Scientist: The target is bacterial N5-carboxyaminoimidazole ribonucleotide mutase: MAKVAIVMGSKSDLKVMEPARLTLQKFKIKSEERIISAHRNPDKLVAYVREAEKKGIEVFIAGAGKAAHLPGVIAAHTSSPVIGVPVETSDLGGMDSLLSIVQMPRGVPVATVAINGSQNAALLAVQILSIKDKELKKKFEEYKKSLAEPPKKKTEEKDEEPIIDG

The starting minibinder is: DVEFDAELVYDRVFEYIGVSEDDDNNAMTMRYDEDDNTLIVEFFPRRDGRFERYELIFDKDANLLSMRKL

Folding the sequences together gives this model.
């Protein structure tokens, strides 16, 4: 049973949101991804949120690219935590998405991470879930401990990240 | 870590079901099975005013392994 729903408005957001799925997988937290273009069908998004809660979803991670209203709509229809991931767009580099998430009206909070920061959204979801899960809290503490350790020198410069040059 | 081409899977769902992506056919759920290295898709197209429900299962190379109408 999935505990975290990763919601996005377009297949073009799948790549940006993938680190969230992989991070949750690392912690053995089951998740599902929901792609739904909700700006023309807001009732479908609300129906999904209600279905997800009935299925046991406890945290929503919502990507906000061109459909920047997505995290706010989810937050308006659930009592579960919503974490917004601003997605970089070609227009304003994600600043418009960031502002639309952080400027939520009173009573409807969305926790916000950096532009394209889906890994940290998942880590925040892990922290939330760990409040009542001692095993998960222990895993998260070990994760933080591993960040302080230097990597072993057997993979120096062999696994370079792709450079996007145009 | 198992890498899936989820965008390719997304496109192939429309192709296999035989509908175009539009306001009625734009909702899809993806779940990843680590033990089997499969991507499980639930898709809810609308035909003749009614929502249908499909389950499609893909491998990591986006090859269709199974498809059923629920």
């Amino acid at each position: 049973m999935a505990k975290v729903a990763i919601v996005m408005g377009s297949k073009s957001d799948l790549k940006v949101m993938e680190p969230a799925r992989l991070t949750l997988q690392k912690f053995k937290i089951k998740s599902e991804e929901r792609i739904i273009s909700a700006h023309r069908n807001p009732d479908k998004l609300v129906a999904y949120v209600r279905e997800a809660e009935k299925k046991g979803i406890e945290v929503f991670i919502a990507g906000a690219g061109k459909a920047a209203h997505l995290p706010g709509v989810i937050a308006a229809h659930t009592s579960s935590p919503v974490i917004g991931v601003p997605v970089e767009t070609s227009d304003l580099g994600g600043m418009d998405s960031l502002l639309s998430i952080v400027q939520m009206p009173r009573g409807v909070p969305v926790a916000t991470v950096a532009i394209n920061g889906s890994q940290n959204a998942a880590l925040l979801a892990v922290q939330i879930l760990s409040i009542k899960d001692k095993e998960l809290k222990k895993k998260f503490e070990e994760y933080k401990k591993s960040l302080a350790e230097p990597p072993k020198k057997k993979t120096e410069e062999k696994d370079e990240e792709p450079i996007i040059d145009g | 870590d198992v890498e899936f081409d989820a965008e390719l899977v997304y496109d192939r769902v429309f192709e296999y079901i035989g509908v175009s992506e539009d306001d009625d056919n734009n909702a899809m759920t993806m779940r990843y099975d680590e033990d089997d290295n499969t991507l499980i898709v639930e898709f809810f197209p609308r035909r003749d005013g009614r929502f249908e429900r499909y389950e499609l299962i893909f491998d990591k190379d986006a090859n269709l392994l199974s498809m059923r109408k629920l």

Colleague: All the structures and binding outcomes here are computer predictions, not measurements.

Scientist: The first candidate puts V2T and E34R into the binder. V2 only grazes the target, while E34 rests on target Q25 and forms a salt bridge with target K28. What happens?

Colleague: It is a poorer predicted binder, so the starting design remains the current lead. T2 makes no lasting contact, and R34 puts a positive charge near target K28. Turning attraction into repulsion probably hurts, though V2T may contribute.

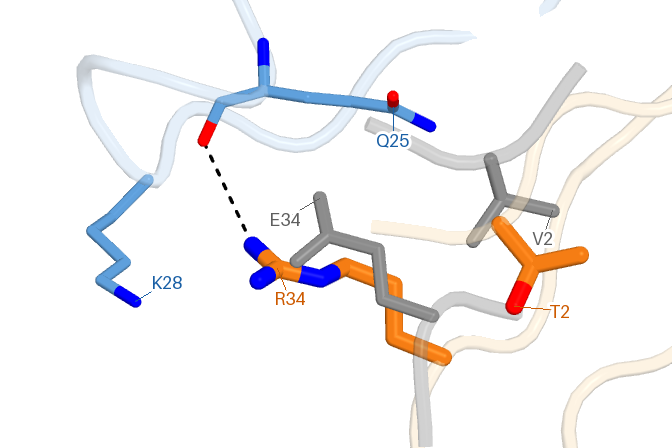
Binder mutations E34R and V2T near target Q25 and K28, with old side chains gray, new ones orange and target residues blue. Each close-up shows one of several predicted models, with close polar atoms joined by dashes; the description keeps to bonds found in a majority of the models.

Scientist: What about E7L with F51Y? E7, in the binder's first helix, lies against target K11 and L14, and loop residue F51 against target K44.

Colleague: Predicted binding is about the same, and neither is kept. Both replacements retain those contacts, which suggests that position 7 can do without its charge and position 51 has room for a hydroxyl.

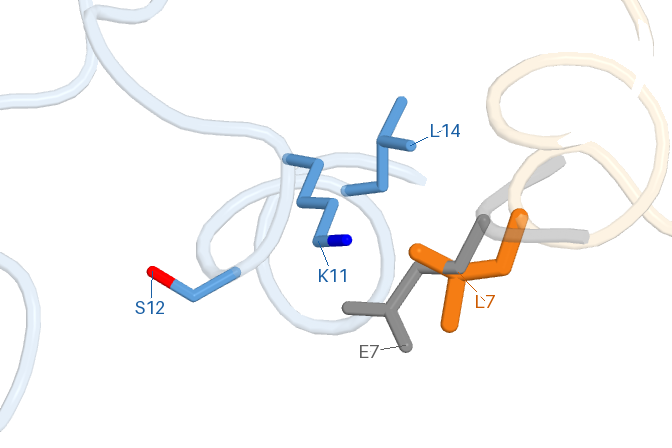
E7L beside target K11, S12 and L14.

Scientist: Suppose E7 becomes serine instead, E7S, along with F44W. F44, on the binder's second strand, leans on target R34.

Colleague: That gives a poorer predicted binder. W44 still meets target R34, but S7 scarcely reaches target K11 and L14. Serine may be too short to cover that patch, although the tryptophan could also cost something.

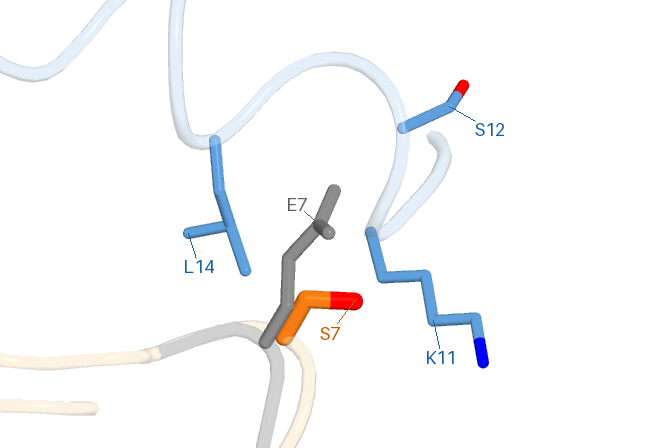
E7S with target K11, S12 and L14.

Scientist: Next come M28Y and E34K. M28, on the binder's first strand, hydrogen-bonds backbone to backbone with target I35, and E34 pairs with target K28.

Colleague: This candidate is a far poorer predicted binder, with no reliable placement on the target. I can only infer that the ring disturbs the strand pairing, that lysine repels target K28, or both.

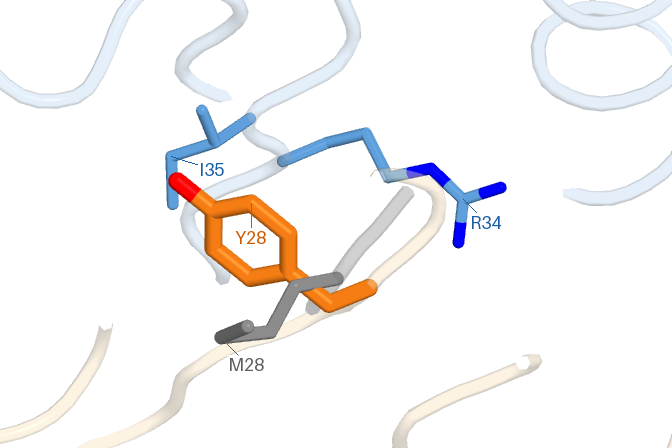
M28Y near target R34 and I35, with the variant overlaid on the earlier design's pose.

Scientist: And Y10H with D23Q? Helix residue Y10 covers target K11 and I35. Loop residue D23 has a salt bridge to target R40 and a backbone hydrogen bond to target N41.

Colleague: The result is a poorer predicted binder. H10 keeps target K11 but loses I35, and Q23 holds nothing consistently. New polar contacts elsewhere apparently fail to make up for a smaller ring and a missing charge.

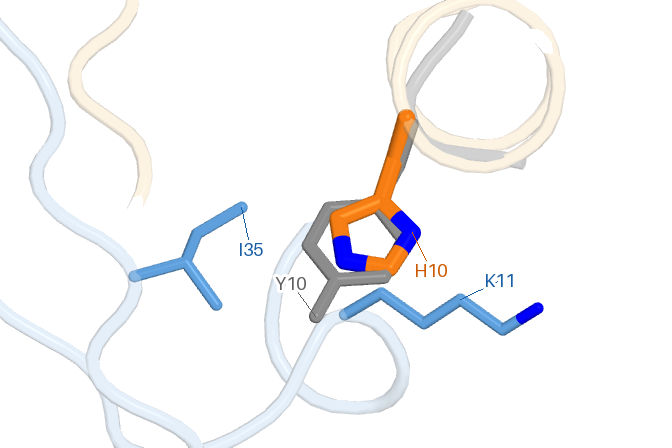
Y10H next to target K11 and I35.

Scientist: What if M28Y comes with E34T, changing the same partners of target I35 and K28 without adding a positive charge?

Colleague: It is a much poorer predicted binder. Y28 keeps the backbone bond and lies against target I35, but binder M30 loses that residue, binder F44 leaves target R34, and T34 has no salt bridge. The ring may displace its neighbors, but the loss of E34 could matter as much.

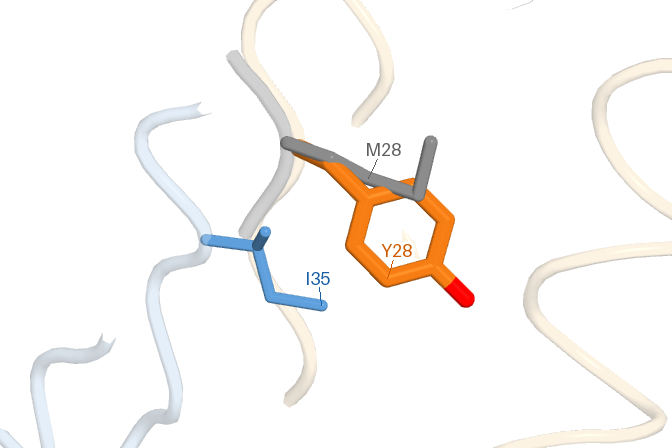
M28Y against target I35.

Scientist: Y10Q and M28W also change residues that meet target I35, one through its ring and the other through its backbone. How do they fare?

Colleague: They make a far poorer predicted binder, and no dependable pose emerges. Every candidate with a large ring at 28 has fared badly, which hints at limited space, but this one also gives up the packing of Y10.

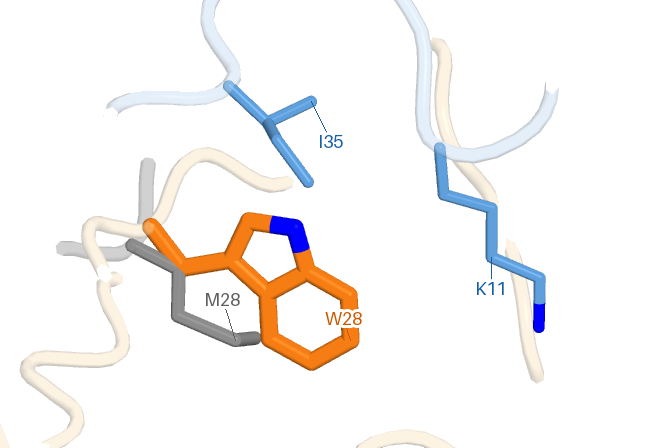
M28W with target K11 and I35.

Scientist: Consider E3D and D11E. Near the binder's N-terminus, E3 has no stable partner, while helix residue D11 packs and forms a salt bridge with target K11.

Colleague: Though both preserve charge, this is a poorer predicted binder. E11 keeps the bridge without the packing, and D3 sits near the like charge of target E18. That repulsion is a plausible cause. Binder M30 also slips off target I35.

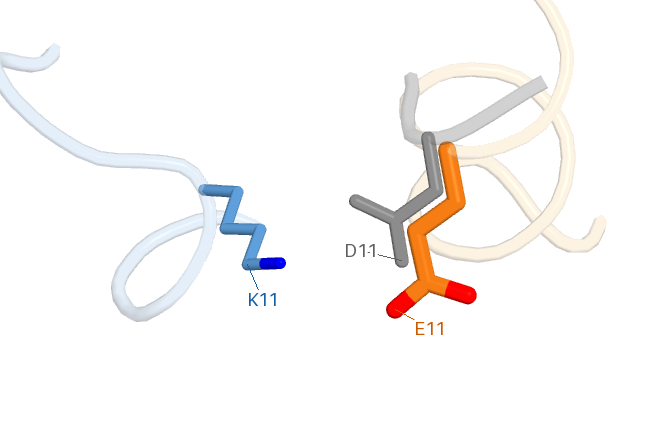
D11E beside target K11.

Scientist: How about E7R and M30T? E7 touches target K11 and L14. Strand residue M30 pairs its backbone with target E33 and rests on target I35.

Colleague: A far poorer predicted binder results, and its position on the target is uncertain. Arginine could repel target K11, and threonine offers less hydrophobic surface than methionine. Either might be responsible.

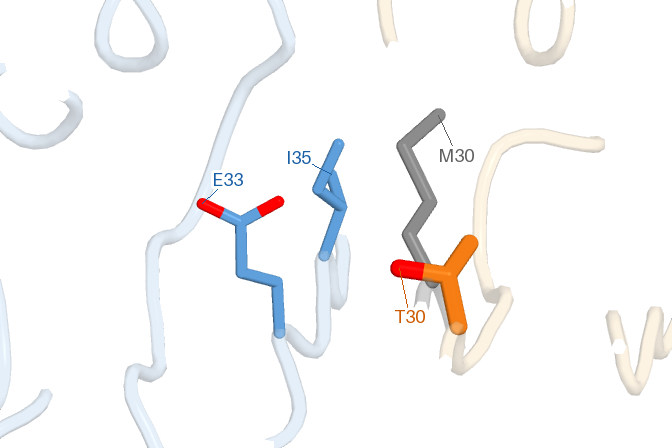
M30T near target E33 and I35.

Scientist: Now take A6T and N26D. Helix residue A6 touches target L14. N26, on the first strand, contacts target S37 and hydrogen-bonds to target K44.

Colleague: The pair yields a poorer predicted binder. T6 stays on target L14, but D26 loses the hydrogen bond and only skims the surface. Farther along, binder Y32 leaves target R21 and E33 for Q25, so the strand may sit differently.

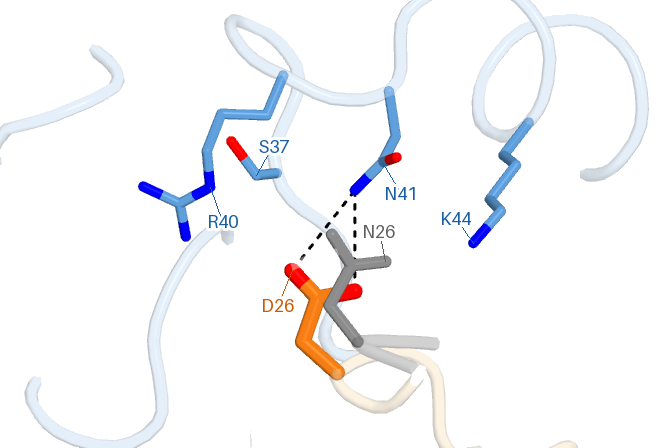
N26D among target S37, R40, N41 and K44.

Scientist: What do F4Y and M30I do? F4, in the N-terminal loop, just brushes target E18, and M30 contacts target E33 and I35.

Colleague: They give a better predicted binder, which becomes the current lead. Y4 lies along target R21 and hydrogen-bonds to it, while binder D1 and V2 also engage that target helix. I30 keeps the backbone bond but not the packing on target I35, and binder Y32 loses contacts. Anchoring the N-terminus may outweigh those losses, and isoleucine generally suits strands, but the two effects can't be separated.

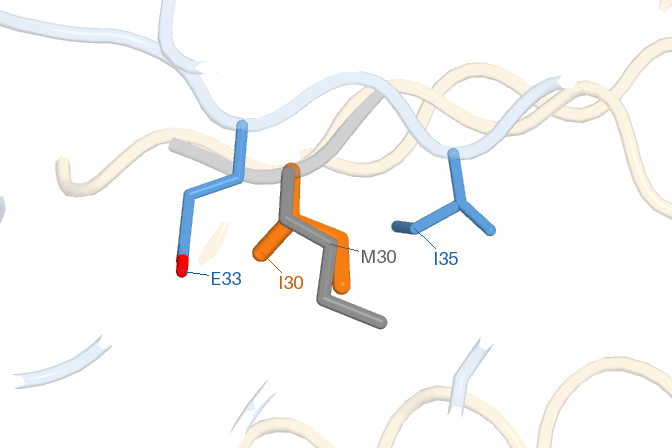
M30I alongside target E33 and I35.

Scientist: On that lead, what about T29D and I30Y? T29 rests on target E32 and hydrogen-bonds to target R34, and I30 pairs with the backbone of target E33.

Colleague: This is a much poorer predicted binder, without a trustworthy pose. Aspartate is a weak strand former and would sit near acidic target E32, while tyrosine may be too bulky at 30.

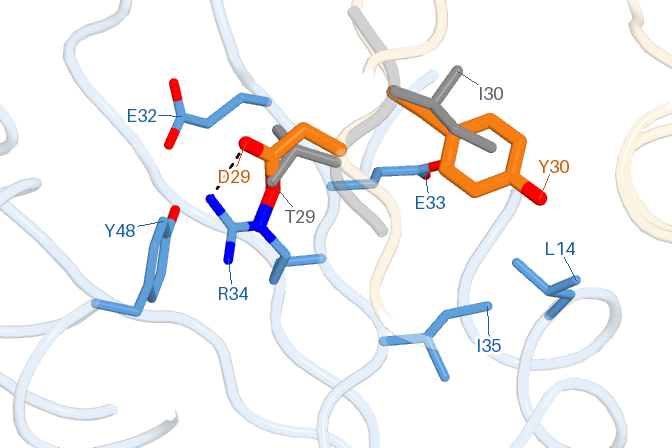
T29D and I30Y with target L14, E32, E33, R34, I35 and Y48.

Scientist: Then there is I30K with F44E. I30 has that bond to target E33, and F44 now lies against target R34 and K44.

Colleague: Together they make a far poorer predicted binder, despite salt bridges from K30 to target E33 and from E44 to target R34 and K44. Binder V2 and Y4 lose hydrogen bonds to the target helix. Perhaps a charge at 30 is costly so near hydrophobic target L14 and I35.

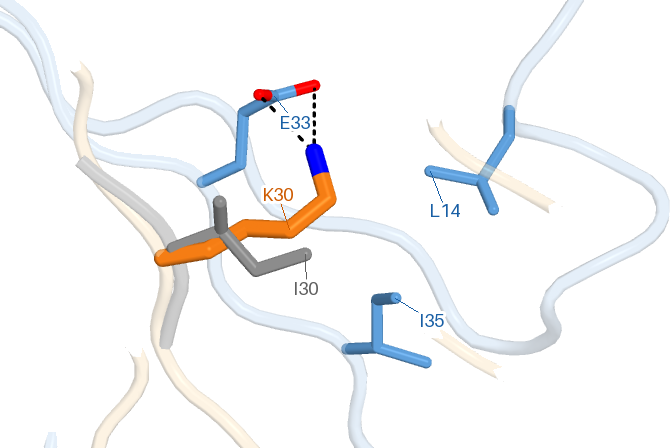
I30K near target L14, E33 and I35.

Scientist: And D24Y with R31K? Loop residue D24 hardly reaches target N41, and strand residue R31 lies against target E32.

Colleague: That one is a poorer predicted binder. Y24 gains packing on target R40 and K31 stays on target E32, so the contacts don't explain the decline.

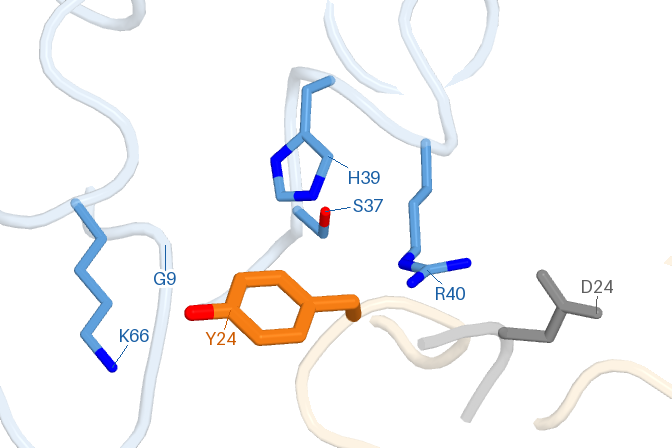
D24Y with target G9, S37, H39, R40 and K66, the old binder overlaid on the new pose.

Scientist: What happens with N26L and T29W? In the current lead, N26 only lightly touches the target around S37, while T29 holds target E32 and R34.

Colleague: It is a far poorer predicted binder, and no convincing complex forms. Threonine is compact, favors strands and offers a hydroxyl to target R34. Losing that combination could explain both results at 29, though each involves a second mutation.

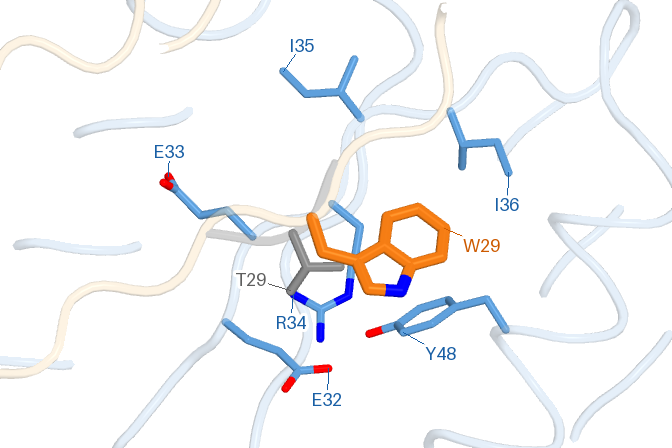
T29W among target E32, E33, R34, I35, I36 and Y48.

Scientist: How do E3Y and A6S compare? E3 still lacks a steady partner, and A6 sits on target L14.

Colleague: They produce a better predicted binder and are carried forward. Y3 hydrogen-bonds to target E18, and S6 keeps target L14 while adding a hydrogen bond to target E33. The bonds to target R21 rearrange, leaving the backbone of binder Y4 to hold it. Removing an acid near target E18 probably helps, and serine may supply a hydroxyl without threonine's bulk.

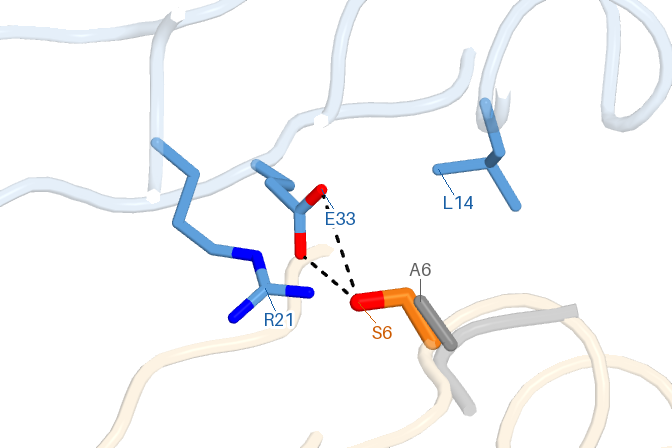
A6S with target L14, R21 and E33.

Scientist: What about F44E paired with K60V? F44 rests on target R34 and K44, and loop residue K60 has no lasting target contact.

Colleague: This is a better predicted binder, and the new current lead. E44 forms salt bridges with both basic target residues, while V60 stays out of contact. Charge complementarity is the likely reason, although an indirect effect of V60 is possible. It also points to I30K as the trouble in the earlier F44E candidate.

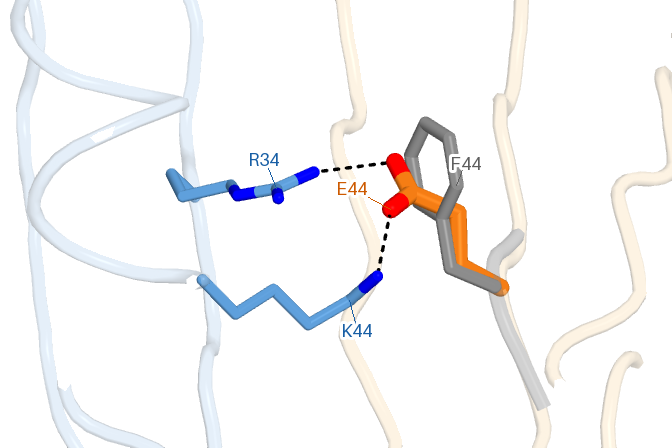
F44E beside target R34 and K44.

Scientist: Take D11H and D24K. D11 has its salt bridge to target K11, and D24 grazes target S37 and H39.

Colleague: Predicted binding is essentially unchanged, so the current lead stays. H11 loses the bridge, while K24 lies against target R40 and makes a backbone hydrogen bond to target N41. The changes may cancel, or neither may matter much.

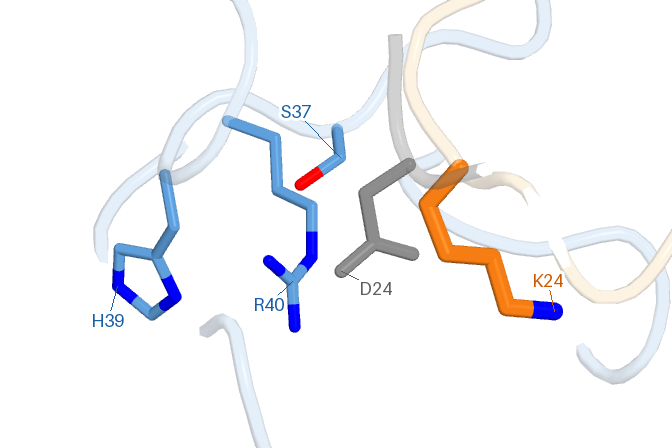
D24K near target S37, H39 and R40.

Scientist: And V13S with F51E? Helix residue V13 makes no regular target contact, and F51 lies against target K44.

Colleague: The candidate is a much poorer predicted binder, with no credible pose. Since tyrosine is tolerated at 51, a ring may serve better there than a charge. Serine at 13 could also weaken the binder's own fold.

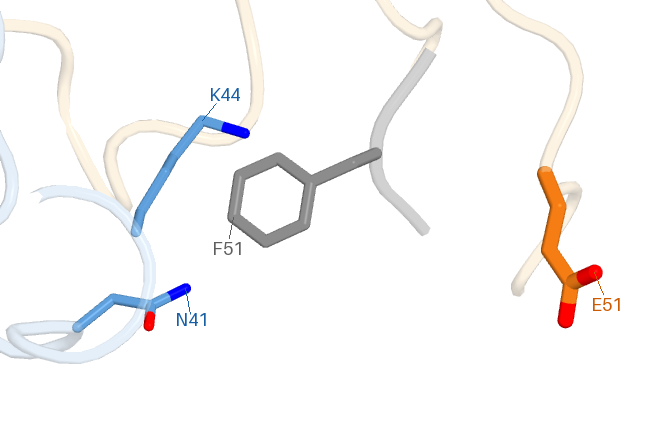
F51E near target N41 and K44, with the variant overlaid on the earlier design's pose.

Scientist: Which design comes out best overall?

Colleague: The one carrying E3Y, F4Y, A6S, M30I, F44E and K60V. It is a far better predicted binder than the start, with a confidently modelled interface: DVYYDSELVYDRVFEYIGVSEDDDNNAMTIRYDEDDNTLIVEFEPRRDGRFERYELIFDVDANLLSMRKL

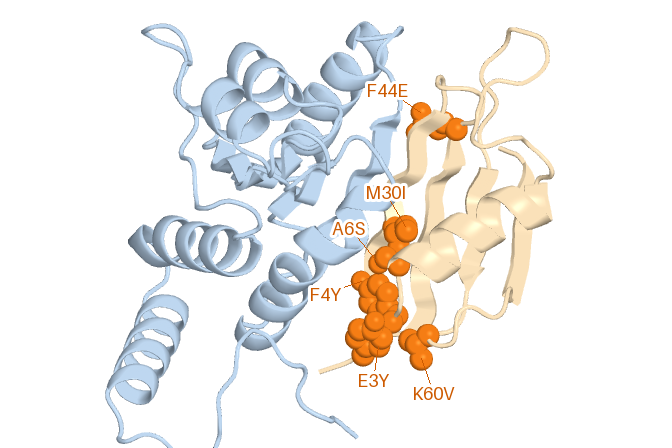
The final complex, with the target pale blue, the binder pale orange and side chains that differ from the start as orange spheres.

Scientist: So what does this target want from a binder?

Colleague: The predictions favor a binder strand that pairs with the backbone of target E33 and I35, with methionine at 28, threonine at 29 and isoleucine at 30. Around it, they favor tyrosines at 3 and 4 for target E18 and R21, a small serine at 6 for target L14 and E33, and enough length at 7 to reach L14. Binder Y10 covers target K11 and I35, while glutamate at 44 and a ring at 51 suit the basic patch of target R34 and K44.

They disfavor large rings at 28 through 30, a charge at 30, and like charges facing target K11, E18 or K28. Because mutations come in pairs, each preference is an inference, and extra salt bridges alone don't ensure better predicted binding.